Substitutions in an antibody Fv directed at the CI repressor

The target is the CI repressor from Alphaproteobacteria: MSNSENIAREALREAKKAVGTVKLAQGLGIRSQAVSGWYMVPPRRVLDVERLSGVPRWRLRPDLYPSPEAAA

The starting Fv, numbered sequentially along each chain, is: VH: EVQLVQSGGGLVKPGGSLRLSCAASGITFSNDWMSWVRQAPGKGLEWVSVINPLGITNYADSVKGRFTISRDNSKNTLYLQMNSLRAEDTAVYYCARYNPPYYYRRGLEYWGQGTLVTVSS VL: DIQMTQSPSSLSASVGDRVTITCRASQSSRYGKNWYQQKPGKAPKLLIYAASFLQSGVPSRFSGSGSETEFTLTISSLHPDDFATYYCQQYYVLLRITFGQGTKVEIK

Structure prediction before any mutation:
Amino acid sequence: MSNSENIAREALREAKKAVGTVKLAQGLGIRSQAVSGWYMVPPRRVLDVERLSGVPRWRLRPDLYPSPEAAA
Amino acid sequence: EVQLVQSGGGLVKPGGSLRLSCAASGITFSNDWMSWVRQAPGKGLEWVSVINPLGITNYADSVKGRFTISRDNSKNTLYLQMNSLRAEDTAVYYCARYNPPYYYRRGLEYWGQGTLVTVSS
Amino acid sequence: DIQMTQSPSSLSASVGDRVTITCRASQSSRYGKNWYQQKPGKAPKLLIYAASFLQSGVPSRFSGSGSETEFTLTISSLHPDDFATYYCQQYYVLLRITFGQGTKVEIK
Repeated sequence: MSNSENIAREALREAKKAVGTVKLAQGLGIRSQAVSGWYMVPPRRVLDVERLSGVPRWRLRPDLYPSPEAAA
Repeated sequence: EVQLVQSGGGLVKPGGSLRLSCAASGITFSNDWMSWVRQAPGKGLEWVSVINPLGITNYADSVKGRFTISRDNSKNTLYLQMNSLRAEDTAVYYCARYNPPYYYRRGLEYWGQGTLVTVSS
Repeated sequence: DIQMTQSPSSLSASVGDRVTITCRASQSSRYGKNWYQQKPGKAPKLLIYAASFLQSGVPSRFSGSGSETEFTLTISSLHPDDFATYYCQQYYVLLRITFGQGTKVEIK
């Protein structure tokens, strides 16, 4: 498992813990079983999960979004 | 320019209720994370409550079940309904907003002027 | 909740002194490692966010560093305007917010 995957999986767990899997799914308009089954946040859901949970996109999917610190 | 203007404070007896208001201008409220933070006289800052863009809320244990955060996006106004007030709820109450463009990782950039709530017999 | 401890709780210093305030958390949240300044009768002012980023309009003598469970605010050379109370803040995610107890910086 890459360092990027470790970060992304930890970030997903943080989002579920912060908001709750059921409420997160409700906010996304999808079934809670879909959220429960995620390995990582799907690319199309990253910005919504960030908005709902407060977990930043560069943690949720570091493979897709560079950290502002690294980019600066 | 972003402004947060607070109202609704005052003196109330223990067991009473009070609703605080925080009217925002210069922003569209619906995309913002908003918090209430209080400060008892001579004491530090204590987080009270938060509301996110989808209306998901959380509360400090000390106020859970007694206080309700809400907002009216059509009026650009944040509310804190405080029920079953106790002497230890006496504080200056601030509303605050997280700054863009990274609402979800930044601190509380904009603060209201504060509203004093005094709970005394 | 995450427990936050600032040290020192108060200090006396002179204009020109270097000041360091430390915040320790019972758990790392990786988020919201922020610092606020508050003067009597006024709302808090955000100084530092995400441990090390300076908020717009804040003088460069303020800096932040640290990660995980320990982060610091440093004032490289105190100015008269810097005598105030400073608060650290961390959150696990935005729905669980904790402030430190504050550090009062007084003139010697």

All structures and binding effects described here are predicted by computation, and none has been measured.

The first candidate changes R to H at VH position 105, in CDR-H3, a predicted improvement for binding. The starting Fv cannot be placed reliably on the target, whereas the variant docks with H105 against target W58. A compact, largely neutral ring may suit the tryptophan better than a long cation does. This candidate becomes the parent sequence, the best design so far and the basis for further substitution.

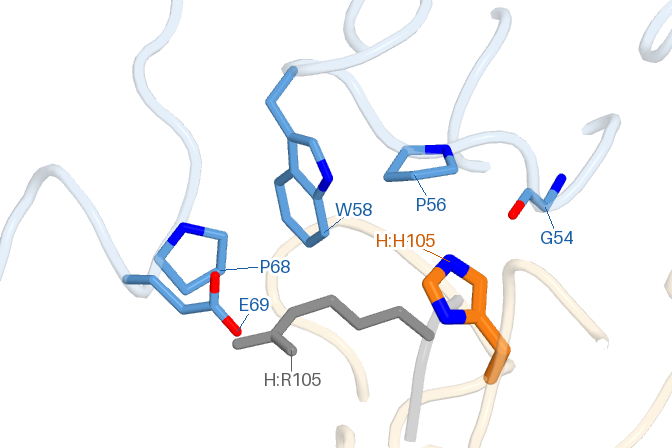
R to H at VH position 105, with the old side chain in gray, the new one in orange, and target G54, P56, W58, P68 and E69 in blue. In every panel, a dashed line is a polar contact in that particular model; the text counts only contacts that most of the models share.

Changing Y to L at VL position 31 and V to Y at VL position 93 likely makes the Fv a looser binder than the parent sequence, which is kept. Y31, in CDR-L1, hydrogen-bonds to target E14 and R59 and rests on P56, while V93, in CDR-L3, has no stable contact. The variant has no dependable binding mode. Leucine cannot supply those hydrogen bonds, although the added bulk at position 93 could also be responsible.

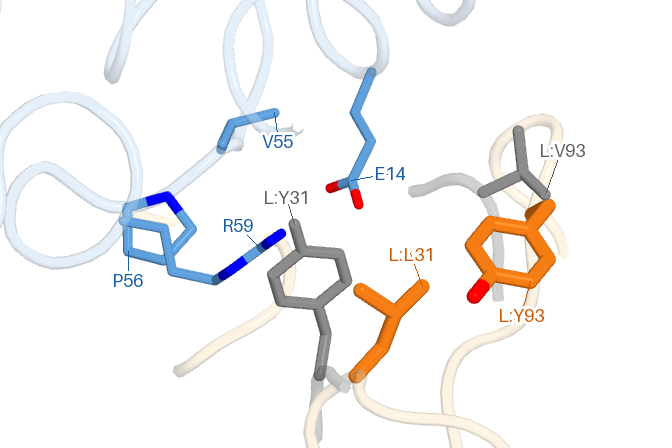
Y to L at VL position 31 and V to Y at VL position 93, overlaid on the parent pose beside target E14, V55, P56 and R59.

Given Y to G at VL position 31 and L to F at VL position 95, the next candidate is expected to far surpass the parent sequence in binding. G31 gives up the tyrosine's bonds and only grazes target W58 and E69, while F95 packs against target A18, which leucine scarcely reaches. The Fv repositions: the VH Y103 backbone bonds to target R57, and VH Y104 settles on R57 and W58. VL R30 loses its salt bridges to target E10 and E14, and VH N31 leaves target R51. Less bulk in CDR-L1 and a larger nonpolar surface in CDR-L3 may together permit this seating. Both substitutions are carried forward.

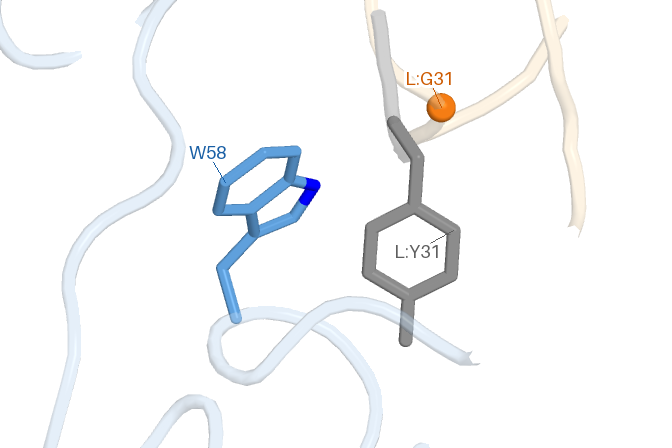
Y to G at VL position 31 beside target W58, with the old binder overlaid on the new pose.

The predicted effect on affinity of Y to Q at VL position 92 is strongly detrimental. Y92 lies against target R59 and hydrogen-bonds to it through both backbone and side chain, whereas Q92 makes no lasting contact. The Fv shifts, and VH Y103 and Y104 release target R57. The flat ring probably holds the arginine in a way that a flexible amide cannot.

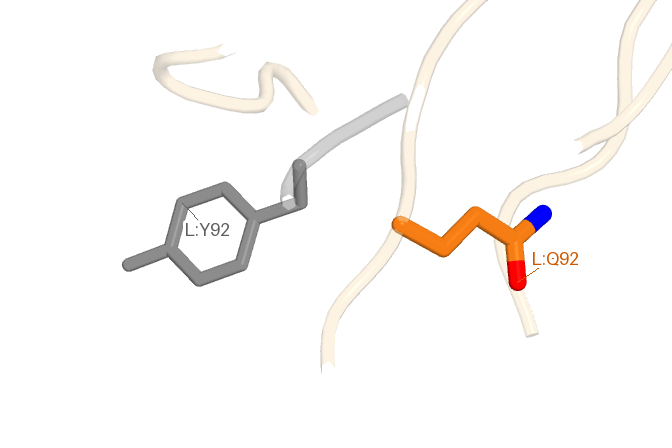
Y to Q at VL position 92, with the old binder overlaid on the new pose.

If the binder takes G to R at VL position 31 and Y to F at VL position 91, its complex is predicted to form much less readily. Unlike glycine, R31 forms a salt bridge with target E14, but it also approaches the like-charged R59. F91 loses the tyrosine's light contact with target G54, P56 and W58. The pose moves and CDR-H3 loses contacts with target R57 and W58, a cost that the new salt bridge apparently does not repay.

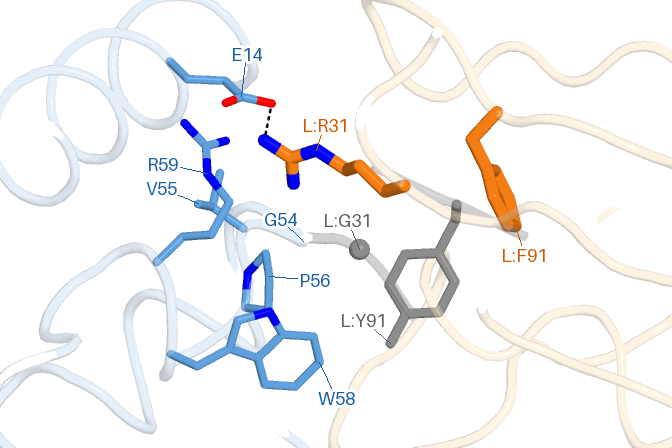
G to R at VL position 31 and Y to F at VL position 91, with target E14, G54, V55, P56, W58 and R59.

When S to V at VL position 29 and L to R at VL position 94 are set against the parent sequence, the predicted advantage lies with the parent. Neither residue at position 29 engages the target steadily. L94 packs against target G54 and shares a backbone hydrogen bond with it, whereas R94 bonds to the backbone of target K17. The exchange may draw the Fv out of position, since the CDR-H3 contacts with target R57 again disappear.

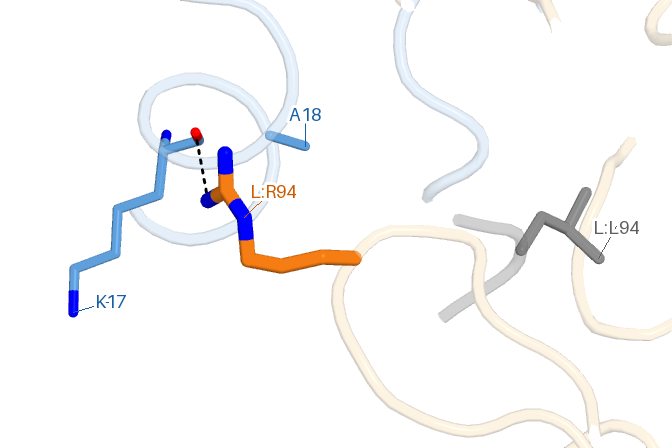
L to R at VL position 94 near target K17 and A18, with the old binder overlaid on the new pose.

Introduced into CDR-H3, Y to G at VH position 102 is a large predicted setback for binding. Y102 has no persistent target contact, and G102 only brushes target E50 and R57. The losses fall on its neighbours: VH Y103 and Y104 let go of target R57, and Y104 loses its bond to the target P66 backbone. The tyrosine may therefore support the shape of the loop.

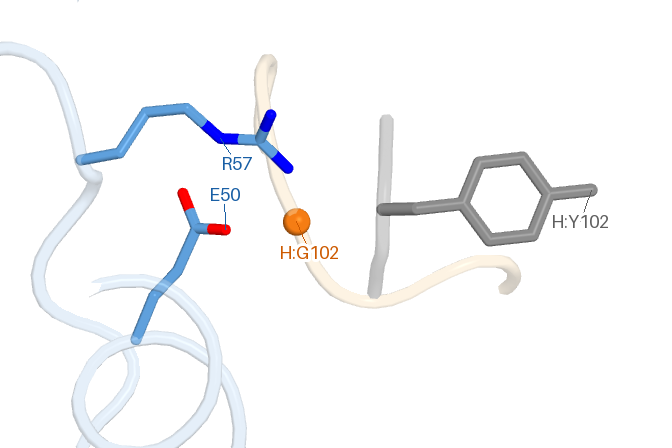
Y to G at VH position 102 near target E50 and R57, with the old binder overlaid on the new pose.

Changing W to Q at VH position 33, in CDR-H1, is predicted to make a much looser binder. W33 hydrogen-bonds to the backbone of target R51 and covers S53 and G54, but with Q33 no reliable pose emerges. Glutamine can donate a hydrogen bond, so the missing feature is plausibly the broad, rigid indole.

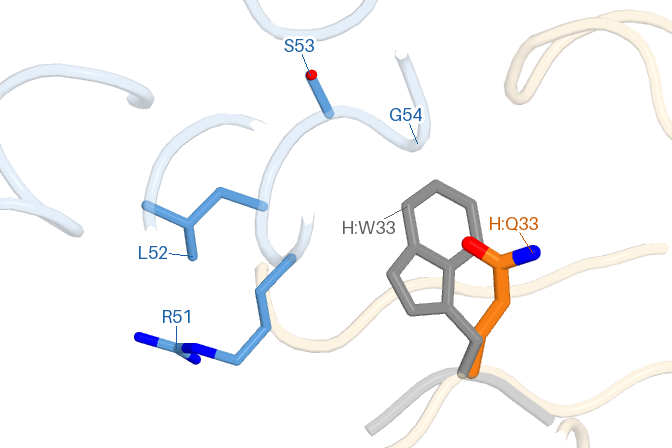
W to Q at VH position 33, with target R51, L52, S53 and G54.

Given Y to K at VH position 102 and V to L at VL position 93, the candidate is expected to fall far short of the parent sequence. K102 gains a backbone hydrogen bond to target R57, but L93 only skims target E14, G54 and V55, where valine sits firmly on G54 and V55. The flanking VL Y92 and L94 lose their backbone bonds to target R59 and G54, respectively. Leucine may fit CDR-L3 poorly, though its effect cannot be separated from that of the lysine.

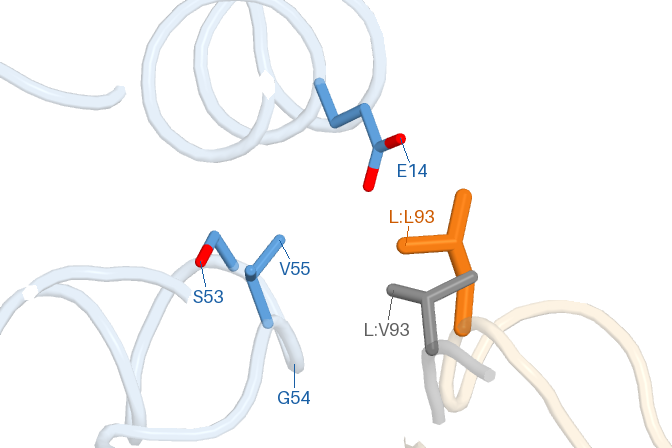
V to L at VL position 93, with target E14, S53, G54 and V55.

The computed effect on affinity of W to R at VH position 33 is severely detrimental. Without the tryptophan's contacts at target R51, S53 and G54, the Fv again finds no convincing placement. Arginine is large and donates hydrogen bonds, which strengthens the inference that the indole's shape matters.

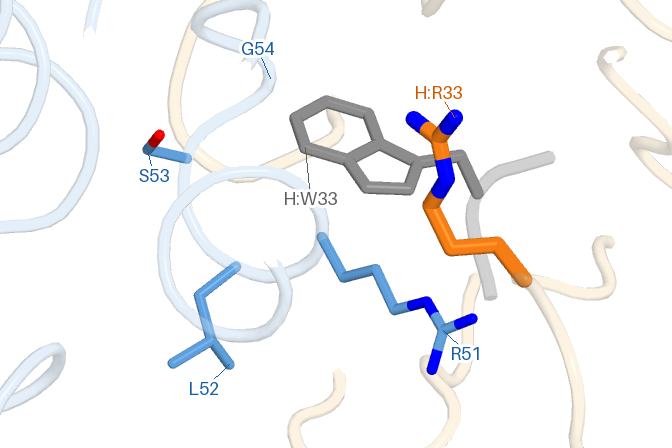
W to R at VH position 33, with target R51, L52, S53 and G54.

If the binder takes Y to H at VH position 102, its complex is expected to form far less readily. H102 makes marginal contact with target E50, where tyrosine has no steady partner. Meanwhile, the backbone bonds from VH Y103 to target R57 and from VL Y92 to target R59 are lost. A smaller ring seems unable to replace the tyrosine's indirect support.

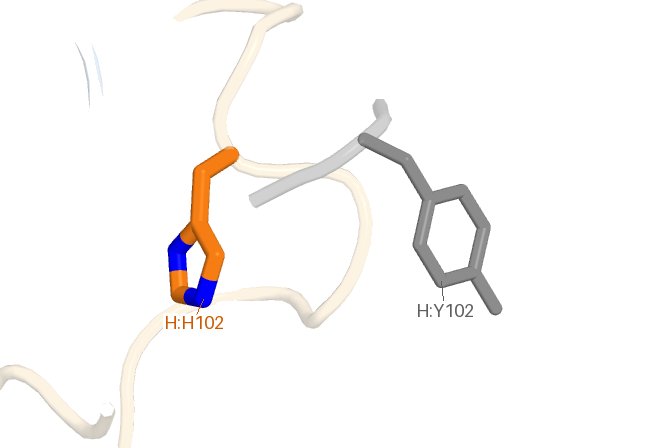
Y to H at VH position 102, with the old binder overlaid on the new pose.

Comparing G to W at VL position 31 plus K to R at VL position 33 with the parent sequence gives the parent a large predicted advantage. W31 adds packing against target P56 and W58, and R33 keeps the lysine's salt bridge to target E69 but not its packing. The Fv moves, separating VH I56 from target K23 and CDR-H3 from target R57. Bulk at position 31 may obstruct the parent pose, but the substitutions are not tested apart.

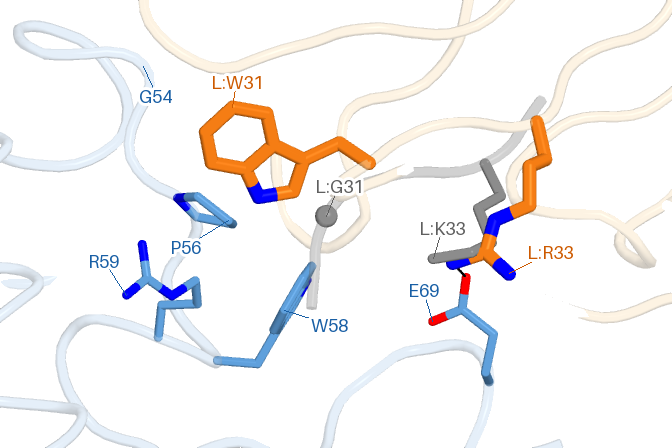
G to W at VL position 31 and K to R at VL position 33, with target G54, P56, W58, R59 and E69.

Introduced together, G to L at VL position 32 and L to H at VL position 94 are a major setback for modelled binding. L32 meets target W58 more fully than glycine does, but H94 exchanges the backbone bond and packing at target G54 for glancing contact with K17 and A18. In the altered pose VH Y104 leaves target R57 and W58 for G54. The local gain seems too small to offset this rearrangement.

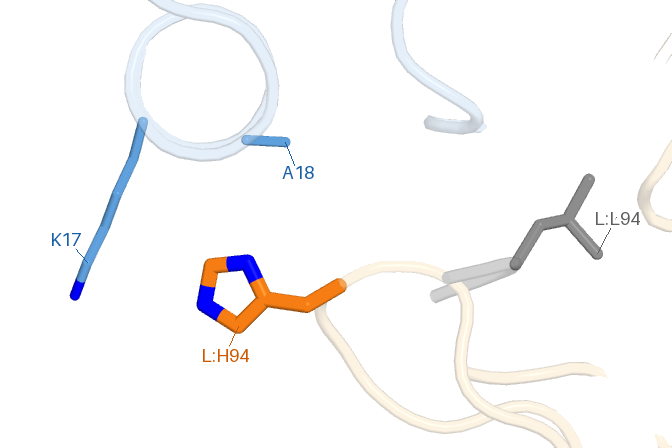
L to H at VL position 94 near target K17 and A18, with the old binder overlaid on the new pose.

Changing Y to I at VL position 91 and F to I at VL position 95 is predicted to loosen binding greatly. Y91 lightly touches target G54, P56 and W58, and F95 rests on target A18, but neither isoleucine keeps a contact, perhaps for lack of reach. The Fv shifts, restoring the VL R30 salt bridges to target E10 and E14 while CDR-H3 loses target R57 and P66.

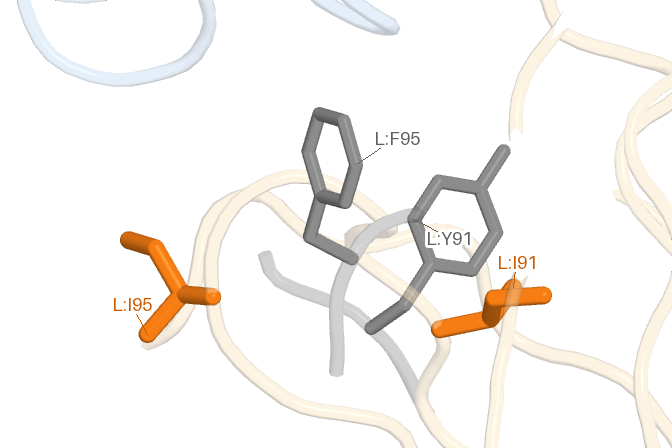
Y to I at VL position 91 and F to I at VL position 95, with the old binder overlaid on the new pose.

Given K to Y at VL position 33, the candidate is expected to bind far less well than the parent sequence. K33 lies along target E69 and forms a salt bridge with it, whereas Y33 finds no stable partner. VL R30 and Y92 also lose their backbone bonds to target W58 and R59, respectively. The charge pair probably helps to anchor VL.

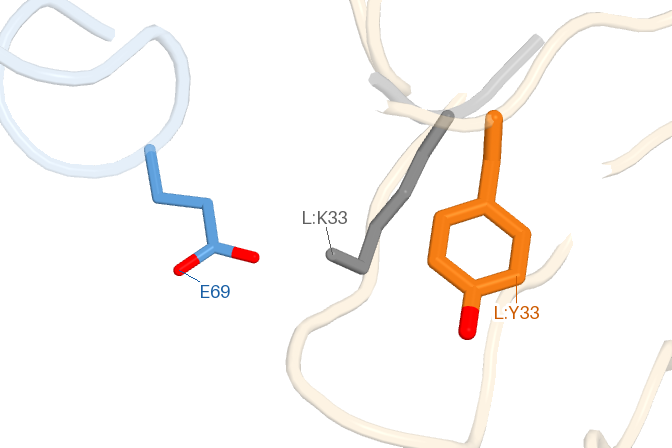
K to Y at VL position 33, with target E69.

The predicted effect on affinity of V to N at VL position 93 is beneficial. N93 packs against target G54 and V55 just as valine does, and nearby VL F95 gains contact with target S53. Asparagine shows no new hydrogen bond, so a subtle adjustment of CDR-L3 is a possible explanation. This candidate becomes the parent sequence.

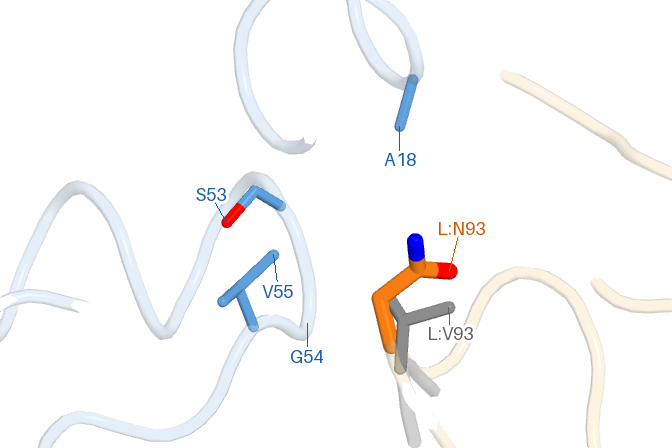
V to N at VL position 93, with target A18, S53, G54 and V55.

If the binder takes P to I at VH position 100 and G to S at VL position 32, its complex is predicted to form less readily. I100 reaches target E50, which proline does not, and VH H105 joins it there. S32 firms up the glycine's faint contact with target W58. These gains do not explain the outcome, although proline and glycine may matter for loop conformation.

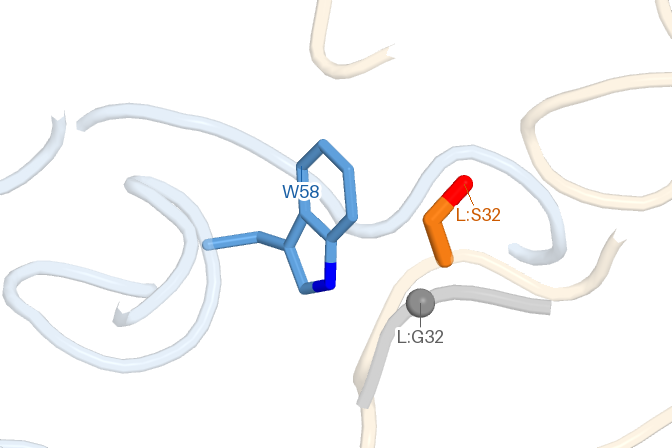
G to S at VL position 32, with target W58.

The best design overall carries R to H at VH position 105, Y to G at VL position 31, V to N at VL position 93 and L to F at VL position 95. It has a confidently modelled interface and is predicted to bind far better than the starting Fv. Its sequence is: VH: EVQLVQSGGGLVKPGGSLRLSCAASGITFSNDWMSWVRQAPGKGLEWVSVINPLGITNYADSVKGRFTISRDNSKNTLYLQMNSLRAEDTAVYYCARYNPPYYYHRGLEYWGQGTLVTVSS VL: DIQMTQSPSSLSASVGDRVTITCRASQSSRGGKNWYQQKPGKAPKLLIYAASFLQSGVPSRFSGSGSETEFTLTISSLHPDDFATYYCQQYYNLFRITFGQGTKVEIK

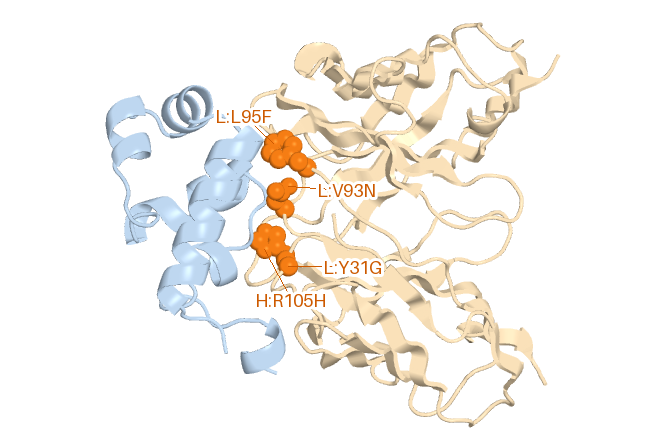
The final complex, with the target in pale blue, the binder in pale orange and the side chains that differ from the start as orange spheres.

The predictions favor a binder centred on the target stretch from R51 to R59. In VH, they call for tryptophan at position 33 against target R51, S53 and G54. N52 and L54 support it at target L52, I56 covers target V19 and K23, and Y104 spans target W58, P66 and P68. In VL, they favor tyrosine at position 92 against target R59, a compact asparagine at 93 and leucine at 94 over target G54, phenylalanine at 95 against target A18, V19 and S53, and lysine at 33 opposite target E69. VL R30 adds contacts with target I7, W58 and R59. Histidine is preferred to arginine at VH position 105, and glycine appears suitable at VL position 31, although the evidence for VL positions 31, 94 and 95 comes only from paired substitutions.

The predictions disfavor replacing VH W33, VL Y92 or even VH Y102, which has no steady target contact, and they caution against enlarging VL positions 31 and 32 or removing the charge at VL position 33. Added packing or a salt bridge to target E14 is not expected to help when it comes at the price of the surrounding backbone hydrogen bonds and the seating of CDR-H3.